A nanobody against a methylated-DNA-protein-cysteine methyltransferase-like protein

The target is a methylated-DNA-protein-cysteine methyltransferase-like protein from Bacteroidota: MKNAKKAAPHGAAAPGRRSASAPKERLIAVKPSGQKDESLSGLIHDLVRQIPPGRVTSYGAIAAVLSLPNPRMVGRAMRTAGKDVPAQRVVNSAGRLTGEHTQPRKLLLEKEGVTVKGDKVVNFKVVFWDPCKEL

The starting binder is a nanobody (VHH): QVQLQESGGGLVQAGGSLRLSCAASGSDIRIVGAGWYRQAPGKQRELVAHSPLLGENYYADSVKGRFTISRDNAKNTVYLQMNSLKPEDTAVYYCNALIYDRRRPLRNYWGQGTQVTVSS

Predicted structure:
Amino acid sequence: MKNAKKAAPHGAAAPGRRSASAPKERLIAVKPSGQKDESLSGLIHDLVRQIPPGRVTSYGAIAAVLSLPNPRMVGRAMRTAGKDVPAQRVVNSAGRLTGEHTQPRKLLLEKEGVTVKGDKVVNFKVVFWDPCKEL
Amino acid sequence: QVQLQESGGGLVQAGGSLRLSCAASGSDIRIVGAGWYRQAPGKQRELVAHSPLLGENYYADSVKGRFTISRDNAKNTVYLQMNSLKPEDTAVYYCNALIYDRRRPLRNYWGQGTQVTVSS
């Protein structure tokens, strides 16, 4: 579960050893342009928008910085991402594109200068963006 | 621009209590996660307590049962209630928060620190 580091984070992120209740945040299926989504999915989507082009992060790293108990919560949130959310920049901990629509995501990464061989980001450690360190 | 301001530090006798406050300035902000760190002379900064957006608060083993972190989201303020203080709790205490505001990126903010001194 925890891709989180045991060392103290650079910011407000905490070690992810706690057990947590299911989120109670309201889910917003559709919202007007410019309106901030206050749900957990909206928060995750806004974080993903902060990943620089040419960089990638993992579902586990996002879960760690937000102190979520399960990276699958991030994966579920990404299923509702609009096209303005750069979902191609989120991969698994092994650097692989997973789930559906991997080919369009691969093409988007390649346009950003990230080499992908098969479903794997080449030089994953080099292009990795750690939100615990870089937020 | 968001700023964090700590208050409530000072000198207290062992066994006493202090309540630290950390107020985040700004409109339309949301504290996603917040915590208290401390740094004693000659030591590395360490996490004392953390209040995540979701789930249970975290406490360092050295303060469990004595310290309580809490939040007042309406006031954008984070508190650290410190009870049964010991001389080894003497340190500069820093507030840290991951803050999300309207149309601005998530950012990690630090306060300037407040001194807590516990005399024997």
């Amino acid at each position: 579960m925890k891709n989180a580091k045991k060392a103290a984070p650079h910011g407000a992120a905490a070690p992810g050893r706690r057990s947590a209740s299911a989120p109670k945040e309201r889910l917003i299926a559709v919202k007007p342009s410019g309106q901030k989504d206050e749900s957990l999915s909206g928060l995750i989507h806004d974080l993903v928008r902060q990943i620089p082009p040419g960089r990638v992060t993992s579902y586990g790293a996002i879960a760690a910085v937000l102190s979520l108990p399960n990276p699958r919560m991030v994966g579920r949130a990404m299923r509702t991402a609009g096209k303005d959310v750069p979902a191609q920049r989120v991969v698994n901990s092994a650097g692989r594109l997973t789930g559906e629509h991997t080919q369009p995501r691969k093409l988007l990464l390649e346009k950003e200068g990230v080499t992908v061989k098969g479903d794997k980001v080449v030089n994953f450690k080099v292009v990795f963006w750690d939100p615990c360190k870089e937020l | 621009q968001v700023q964090l301001q700590e208050s409530g530090g000072g000198l207290v006798q062992a066994g006493g209590s202090l309540r630290l406050s950390c107020a985040a300035s700004g409109s339309d902000i949301r504290i996603v996660g917040a915590g208290w760190y401390r740094q004693a002379p000659g030591k590395q900064r360490e996490l004392v307590a953390h209040s995540p957006l979701l789930g249970e608060n975290y406490y360092a083993d050295s303060v469990k049962g004595r310290f309580t972190i809490s939040r007042d989201n309406a006031k954008n303020t984070v508190y650290l209630q410190m009870n049964s203080l010991k001389p080894e709790d003497t340190a500069v205490y820093y507030c840290n928060a991951l803050i999300y505001d309207r149309r601005r990126p998530l950012r990690n903010y630090w306060g300037q620190g407040t001194q807590v001194t516990v005399s024997s």

Residues are numbered sequentially along each chain, not by an antibody scheme. All structures and binding effects described here are computed, and none has been measured.

The site centres on a helical surface of the target, where nonpolar L43 and L47 lie beside polar D46 and Q50. From the binder's CDR3 loop, L106 rests against both leucines and target L135, while its backbone hydrogen-bonds to Q50. Binder P105 also meets Q50, and binder Y100 hydrogen-bonds to D46. In CDR1, V32 touches target L43 and R30 forms a salt bridge with target E25. This design is the first baseline.

The first step, G33K in CDR1, is predicted to stabilize the complex. Glycine has no lasting contact with the target, whereas lysine hydrogen-bonds to the backbone of target V65, plausibly because its long side chain brings a donor within reach. The binder shifts, and its Y58 meets target K6. K33 joins the baseline.

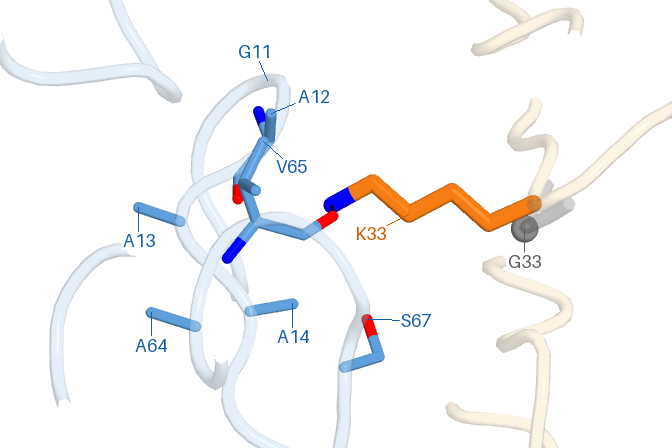
G33K is shown near target A64, V65 and S67, with the old side chain gray, the new one orange and target residues blue. Throughout, dashed lines are the polar contacts of just the one model drawn; only those that persist from model to model count as bonds in the text.

Next come L54Y in CDR2 and N108F in CDR3, which together are predicted to stabilize the complex greatly. Position 54 moves from target P23 to M73 as the pose adjusts. Where asparagine only grazes target L135, phenylalanine lies against both L135 and V65. Covering these nonpolar side chains with a ring is a likely benefit, although the step does not separate the two changes. Both are kept.

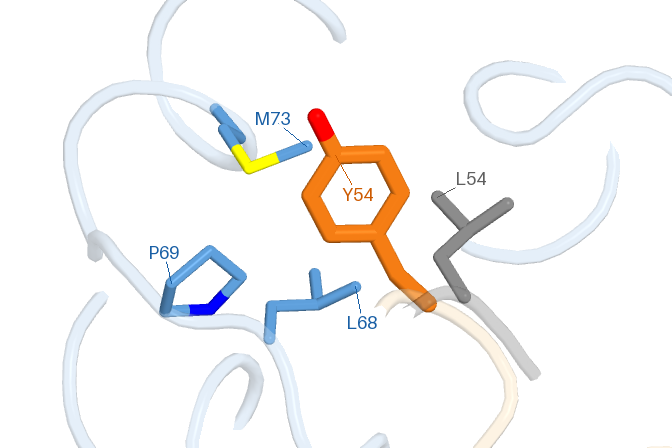
L54Y is shown with target L68, P69 and M73, the old binder overlaid on the new pose.

Combining N57P in CDR2 with F108H is predicted to destabilize the complex. Position 57 has no persistent target contact in either form. Histidine hydrogen-bonds to the backbone of target L135 but gives up the packing against V65 and L135. That may be a poor trade, though proline could also strain CDR2. The baseline stands.

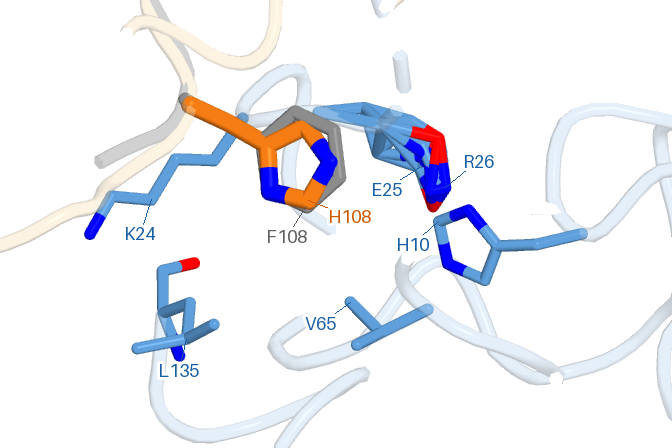
F108H appears with target V65 and L135, the old binder overlaid on the new pose.

F108D alone brings a large predicted destabilization and is discarded. Aspartate keeps no regular contact with the target, so the packing on target V65 and L135 disappears. This step isolates position 108 and suggests that a small, charged group cannot replace the ring against these nonpolar partners.

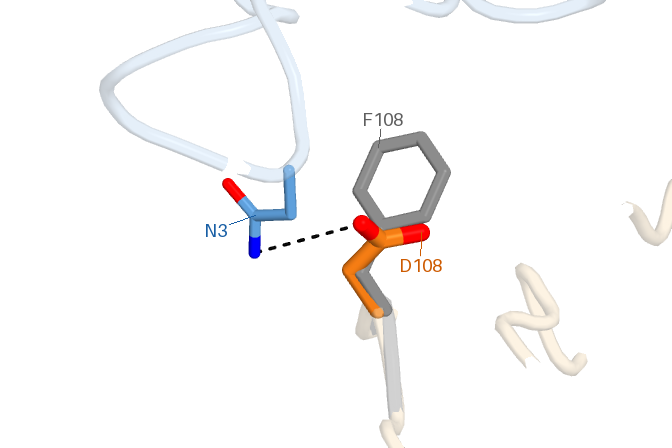
F108D is drawn with target N3, the old binder overlaid on the new pose.

With R103D and F108M, both in CDR3, the complex is predicted to be much less stable. Methionine only brushes target V65 and L135, and a new hydrogen bond from binder H50 to target S67 does not make up the loss. Nonpolar character alone may be insufficient at 108, but the charge reversal at 103 could also matter, even without a direct contact. Neither change is kept.

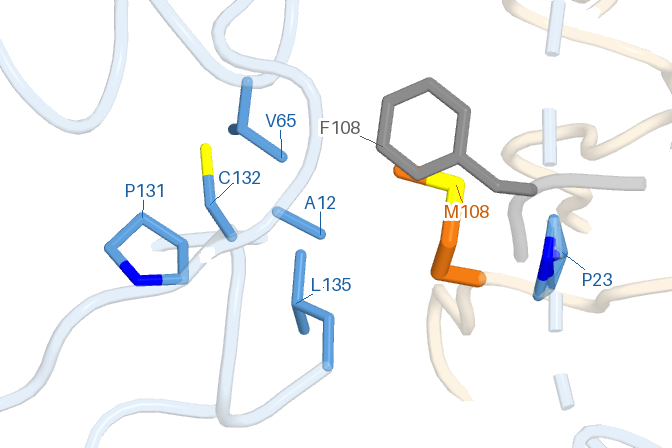
F108M is shown among target V65, P131, C132 and L135.

Y100R in CDR3 is predicted to stabilize the complex. Tyrosine's hydrogen bond to target D46 becomes a salt bridge, and arginine also hydrogen-bonds to the backbone of target D37 and G42 while staying against L43. In the shifted pose, binder R30 pairs with target E38. Attraction to this acidic patch appears to outweigh the nearby positive charge of target K36. R100 enters the baseline.

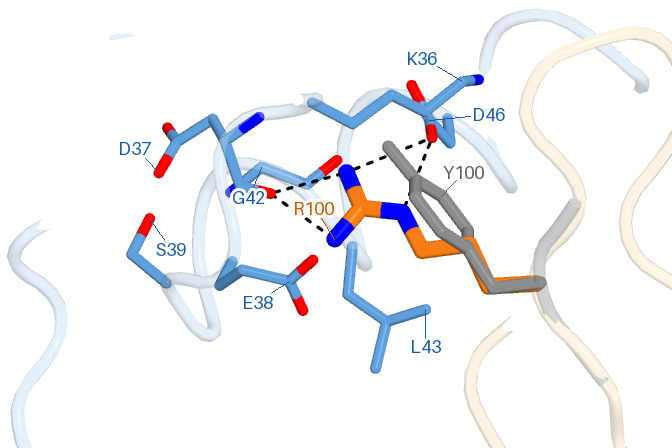
Y100R appears with target K36, D37, G42, L43 and D46, the old binder overlaid on the new pose.

The pair P52Q, in CDR2, and F108V is predicted to destabilize the complex sharply. Glutamine makes fuller contact with target S67 than proline does. Valine, however, retains only L135 of the ring's target partners, which in this baseline are P9, V65 and L135. Its shorter reach is a likely cause, in line with the other replacements at 108. The baseline is unchanged.

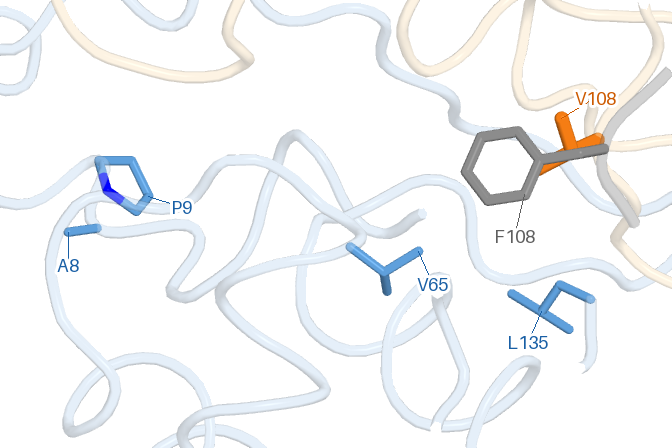
F108V is drawn beside target P9, V65 and L135.

A large predicted destabilization follows from R100P with L106V. Proline still touches target L43 but loses the salt bridge to D46 and the hydrogen bonds to the target backbone. Valine keeps the backbone hydrogen bond to target Q50 yet no longer reaches L43, L47 or L135. Binder R30 also parts from target E38. Polar and nonpolar contacts fail together, so neither change can take sole blame, and both are dropped.

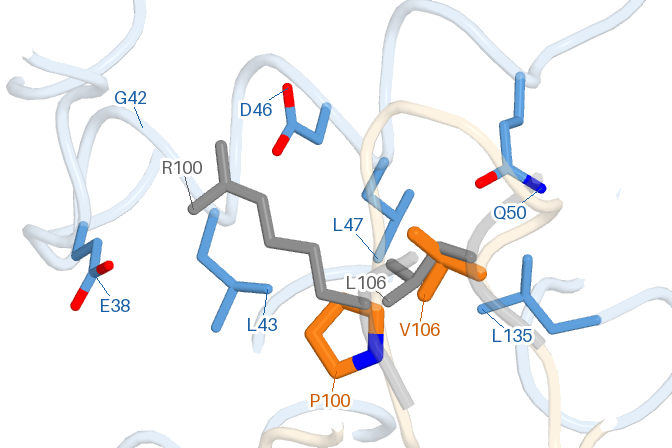
L106V and R100P are shown with target L43, D46, L47, Q50 and L135.

Making R100Y together with P105I leaves predicted stability about the same. Tyrosine returns to a hydrogen bond with target D46 in place of the salt bridge, and isoleucine, like proline, lies against target Q50. Since arginine was favored over tyrosine earlier, isoleucine may be offsetting a loss. The baseline retains R100 and P105.

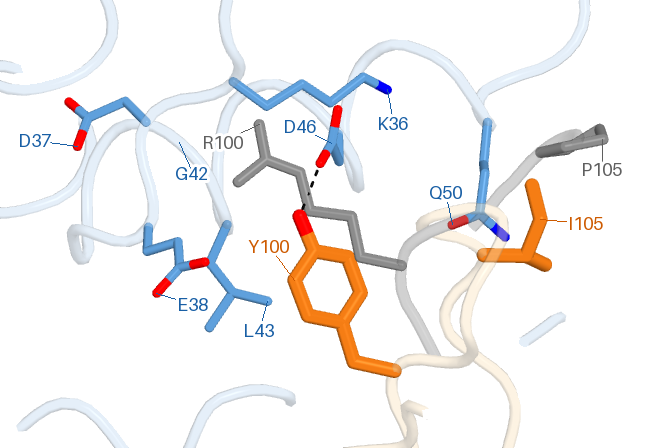
R100Y and P105I appear with target L43, D46 and Q50.

V32R with L106S is predicted to destabilize the complex severely. In the baseline both positions touch target L43, and binder L106 also reaches target L47 and L135. The variant cannot be placed reliably on the target, so its contacts are unknown. Charged and polar groups probably suit this leucine patch poorly, and neither change is retained.

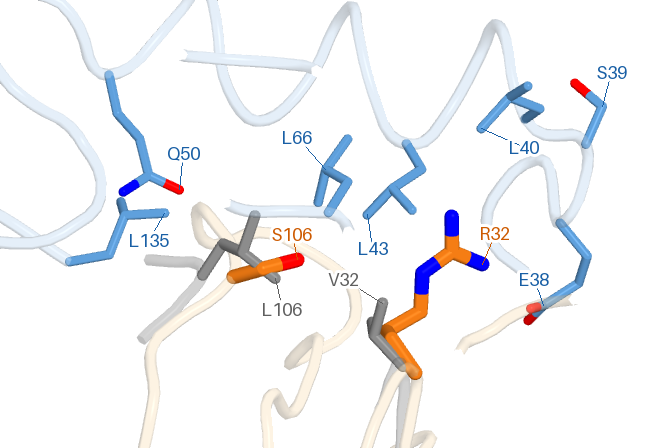
L106S and V32R are drawn near target L43, Q50 and L135, the variant overlaid on the earlier design's pose.

Pairing I29F in CDR1 with P105I is predicted to stabilize the complex. Local contacts do not explain this: position 29 has no lasting target partner, and 105 meets target Q50 as before. The benefit may come from the shifted pose, in which binder P52, Y54 and L98 settle against target S67, L43 and L135, respectively. Both changes pass into the baseline.

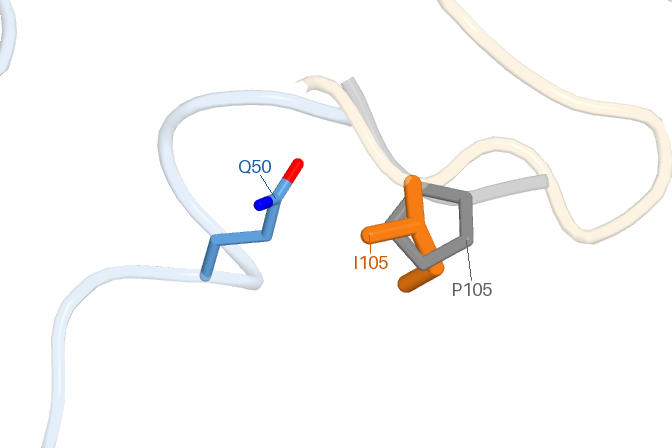
P105I is shown beside target Q50.

R30K with R104Q, the latter in CDR3, has little net effect on predicted stability. Lysine preserves the salt bridge to target E38. Glutamine loses arginine's salt bridge to target D46 and its hydrogen bond to the D37 backbone, but rests against K36 and D46. New contacts elsewhere, including binder W110 against target A14, may compensate. The baseline keeps both arginines.

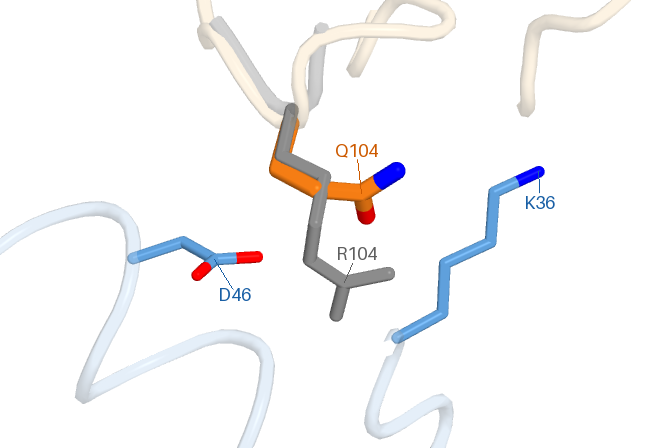
R104Q appears with target K36 and D46, the old binder overlaid on the new pose.

After N57D and I105T, the complex is predicted to be about as stable as the baseline. Position 57 still has no regular partner, and threonine only skims target Q50. Close packing at 105 therefore seems dispensable. Neither change is adopted.

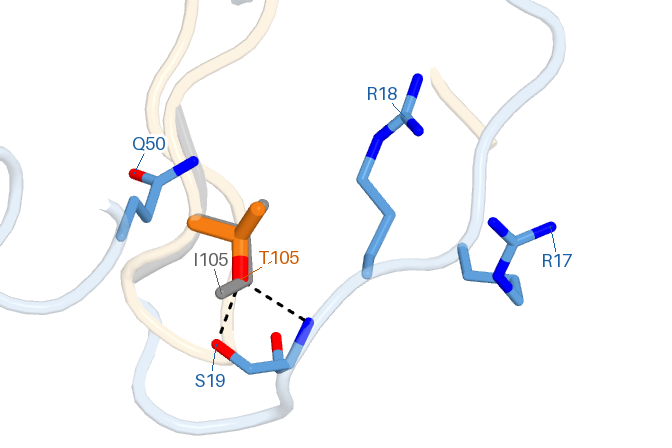
I105T is drawn with target R17, R18, S19 and Q50, the old binder overlaid on the new pose.

Y58F in CDR2 and I105L together are predicted neither to stabilize nor to destabilize the complex appreciably. Phenylalanine picks up a contact with target P9, and leucine takes over isoleucine's place against target Q50. These conservative changes appear tolerated, and the baseline stays as it is.

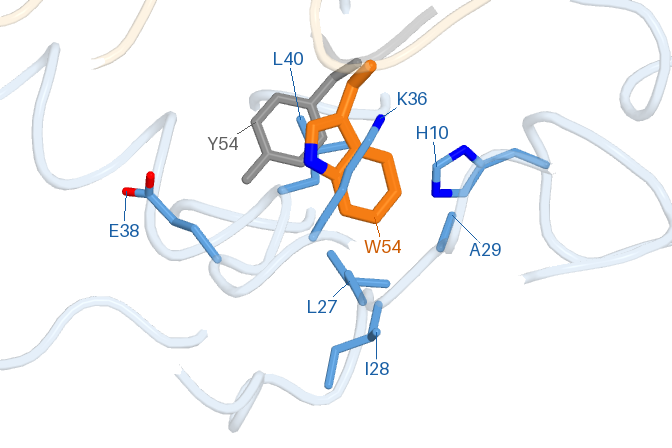
I105L is shown next to target Q50.

Introducing Y54W and L106W is predicted to destabilize the complex. In this baseline, binder Y54 hydrogen-bonds to the backbone of target E38 and L40 and lies against L40 and L43, whereas tryptophan keeps only the L40 packing. At 106, tryptophan adds contact with target L66 and a hydrogen bond to D46, but loses the backbone bond to Q50. The larger rings may disturb well-placed hydrogen bonds, and both are set aside.

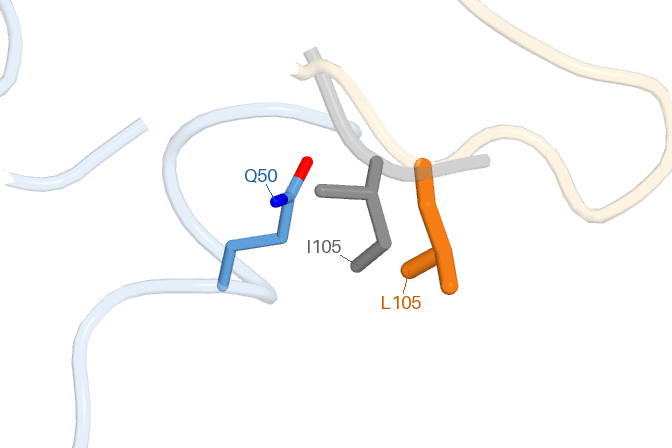
Y54W appears with target E38 and L40, the old binder overlaid on the new pose.

Predicted stability falls with L98M and Y109W, both in CDR3. Methionine moves to target V65 and L66, leaving leucine's partner L135, while position 109 has no settled contact before or after. Binder P52, Y54 and R100 each lose packing as the pose moves, which may account for the cost. The baseline is retained.

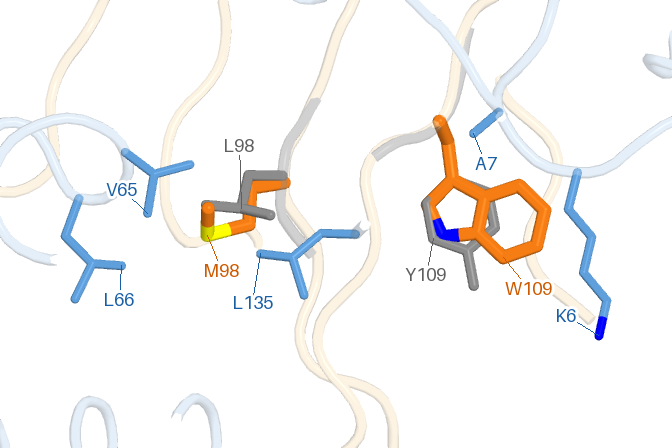
L98M and Y109W are drawn with target V65, L66 and L135, the old binder overlaid on the new pose.

R100Y combined with L106Y is predicted to destabilize the complex. At 100, salt bridges to target E38 and D46 give way to a hydrogen bond to D46. Tyrosine at 106 keeps much of leucine's packing and hydrogen-bonds to the backbone of target L43, but binder V32 and Y54 lose their hold on that residue. Lost charge pairing, crowding or both could be responsible. Neither change is carried forward.

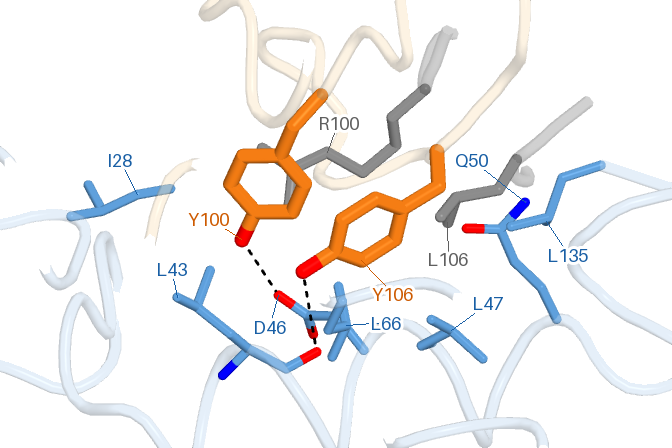
L106Y and R100Y are shown among target L43, D46, L47, Q50, L66 and L135.

The best design overall carries I29F, G33K, L54Y, Y100R, P105I and N108F. It is predicted to form a far more stable complex than the starting nanobody, and its interface is modelled with confidence.

Its sequence is: QVQLQESGGGLVQAGGSLRLSCAASGSDFRIVKAGWYRQAPGKQRELVAHSPLYGENYYADSVKGRFTISRDNAKNTVYLQMNSLKPEDTAVYYCNALIRDRRRILRFYWGQGTQVTVSS

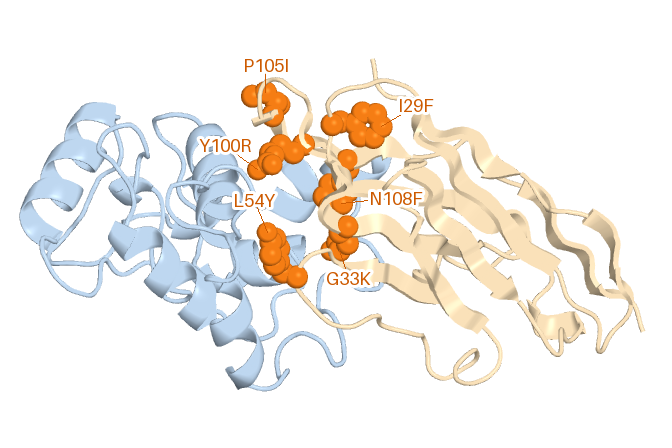
The whole final complex is shown with the target pale blue, the binder pale orange and the side chains that differ from the start as orange spheres.

For this target, the predictions favor a closely fitted nonpolar centre with positive charge beside it. Binder F108 covers target V65, C132 and L135, while binder L106 fits against target L43, L47 and L135, supported by the binder's V32 and L98. Arginine at binder position 100 pairs with target E38 and D46, and lysine at 33 hydrogen-bonds to target S67 and the V65 backbone. Tyrosine at 54 combines packing with hydrogen bonds to the target backbone. The evidence is most direct at 33, 100 and 108, where single changes were tested. Binder position 105 appears to accept several side chains, and 30, 57, 58 and 104 show some latitude.

The predictions weigh against replacing the phenylalanine at 108 with a polar or aliphatic residue. From paired changes, they also disfavor shrinking or enlarging L106, placing charge at 32, and putting proline at 100 or tryptophan at 54. A bulkier side chain can reach new parts of this target and still lower predicted stability when its neighbours lose their contacts.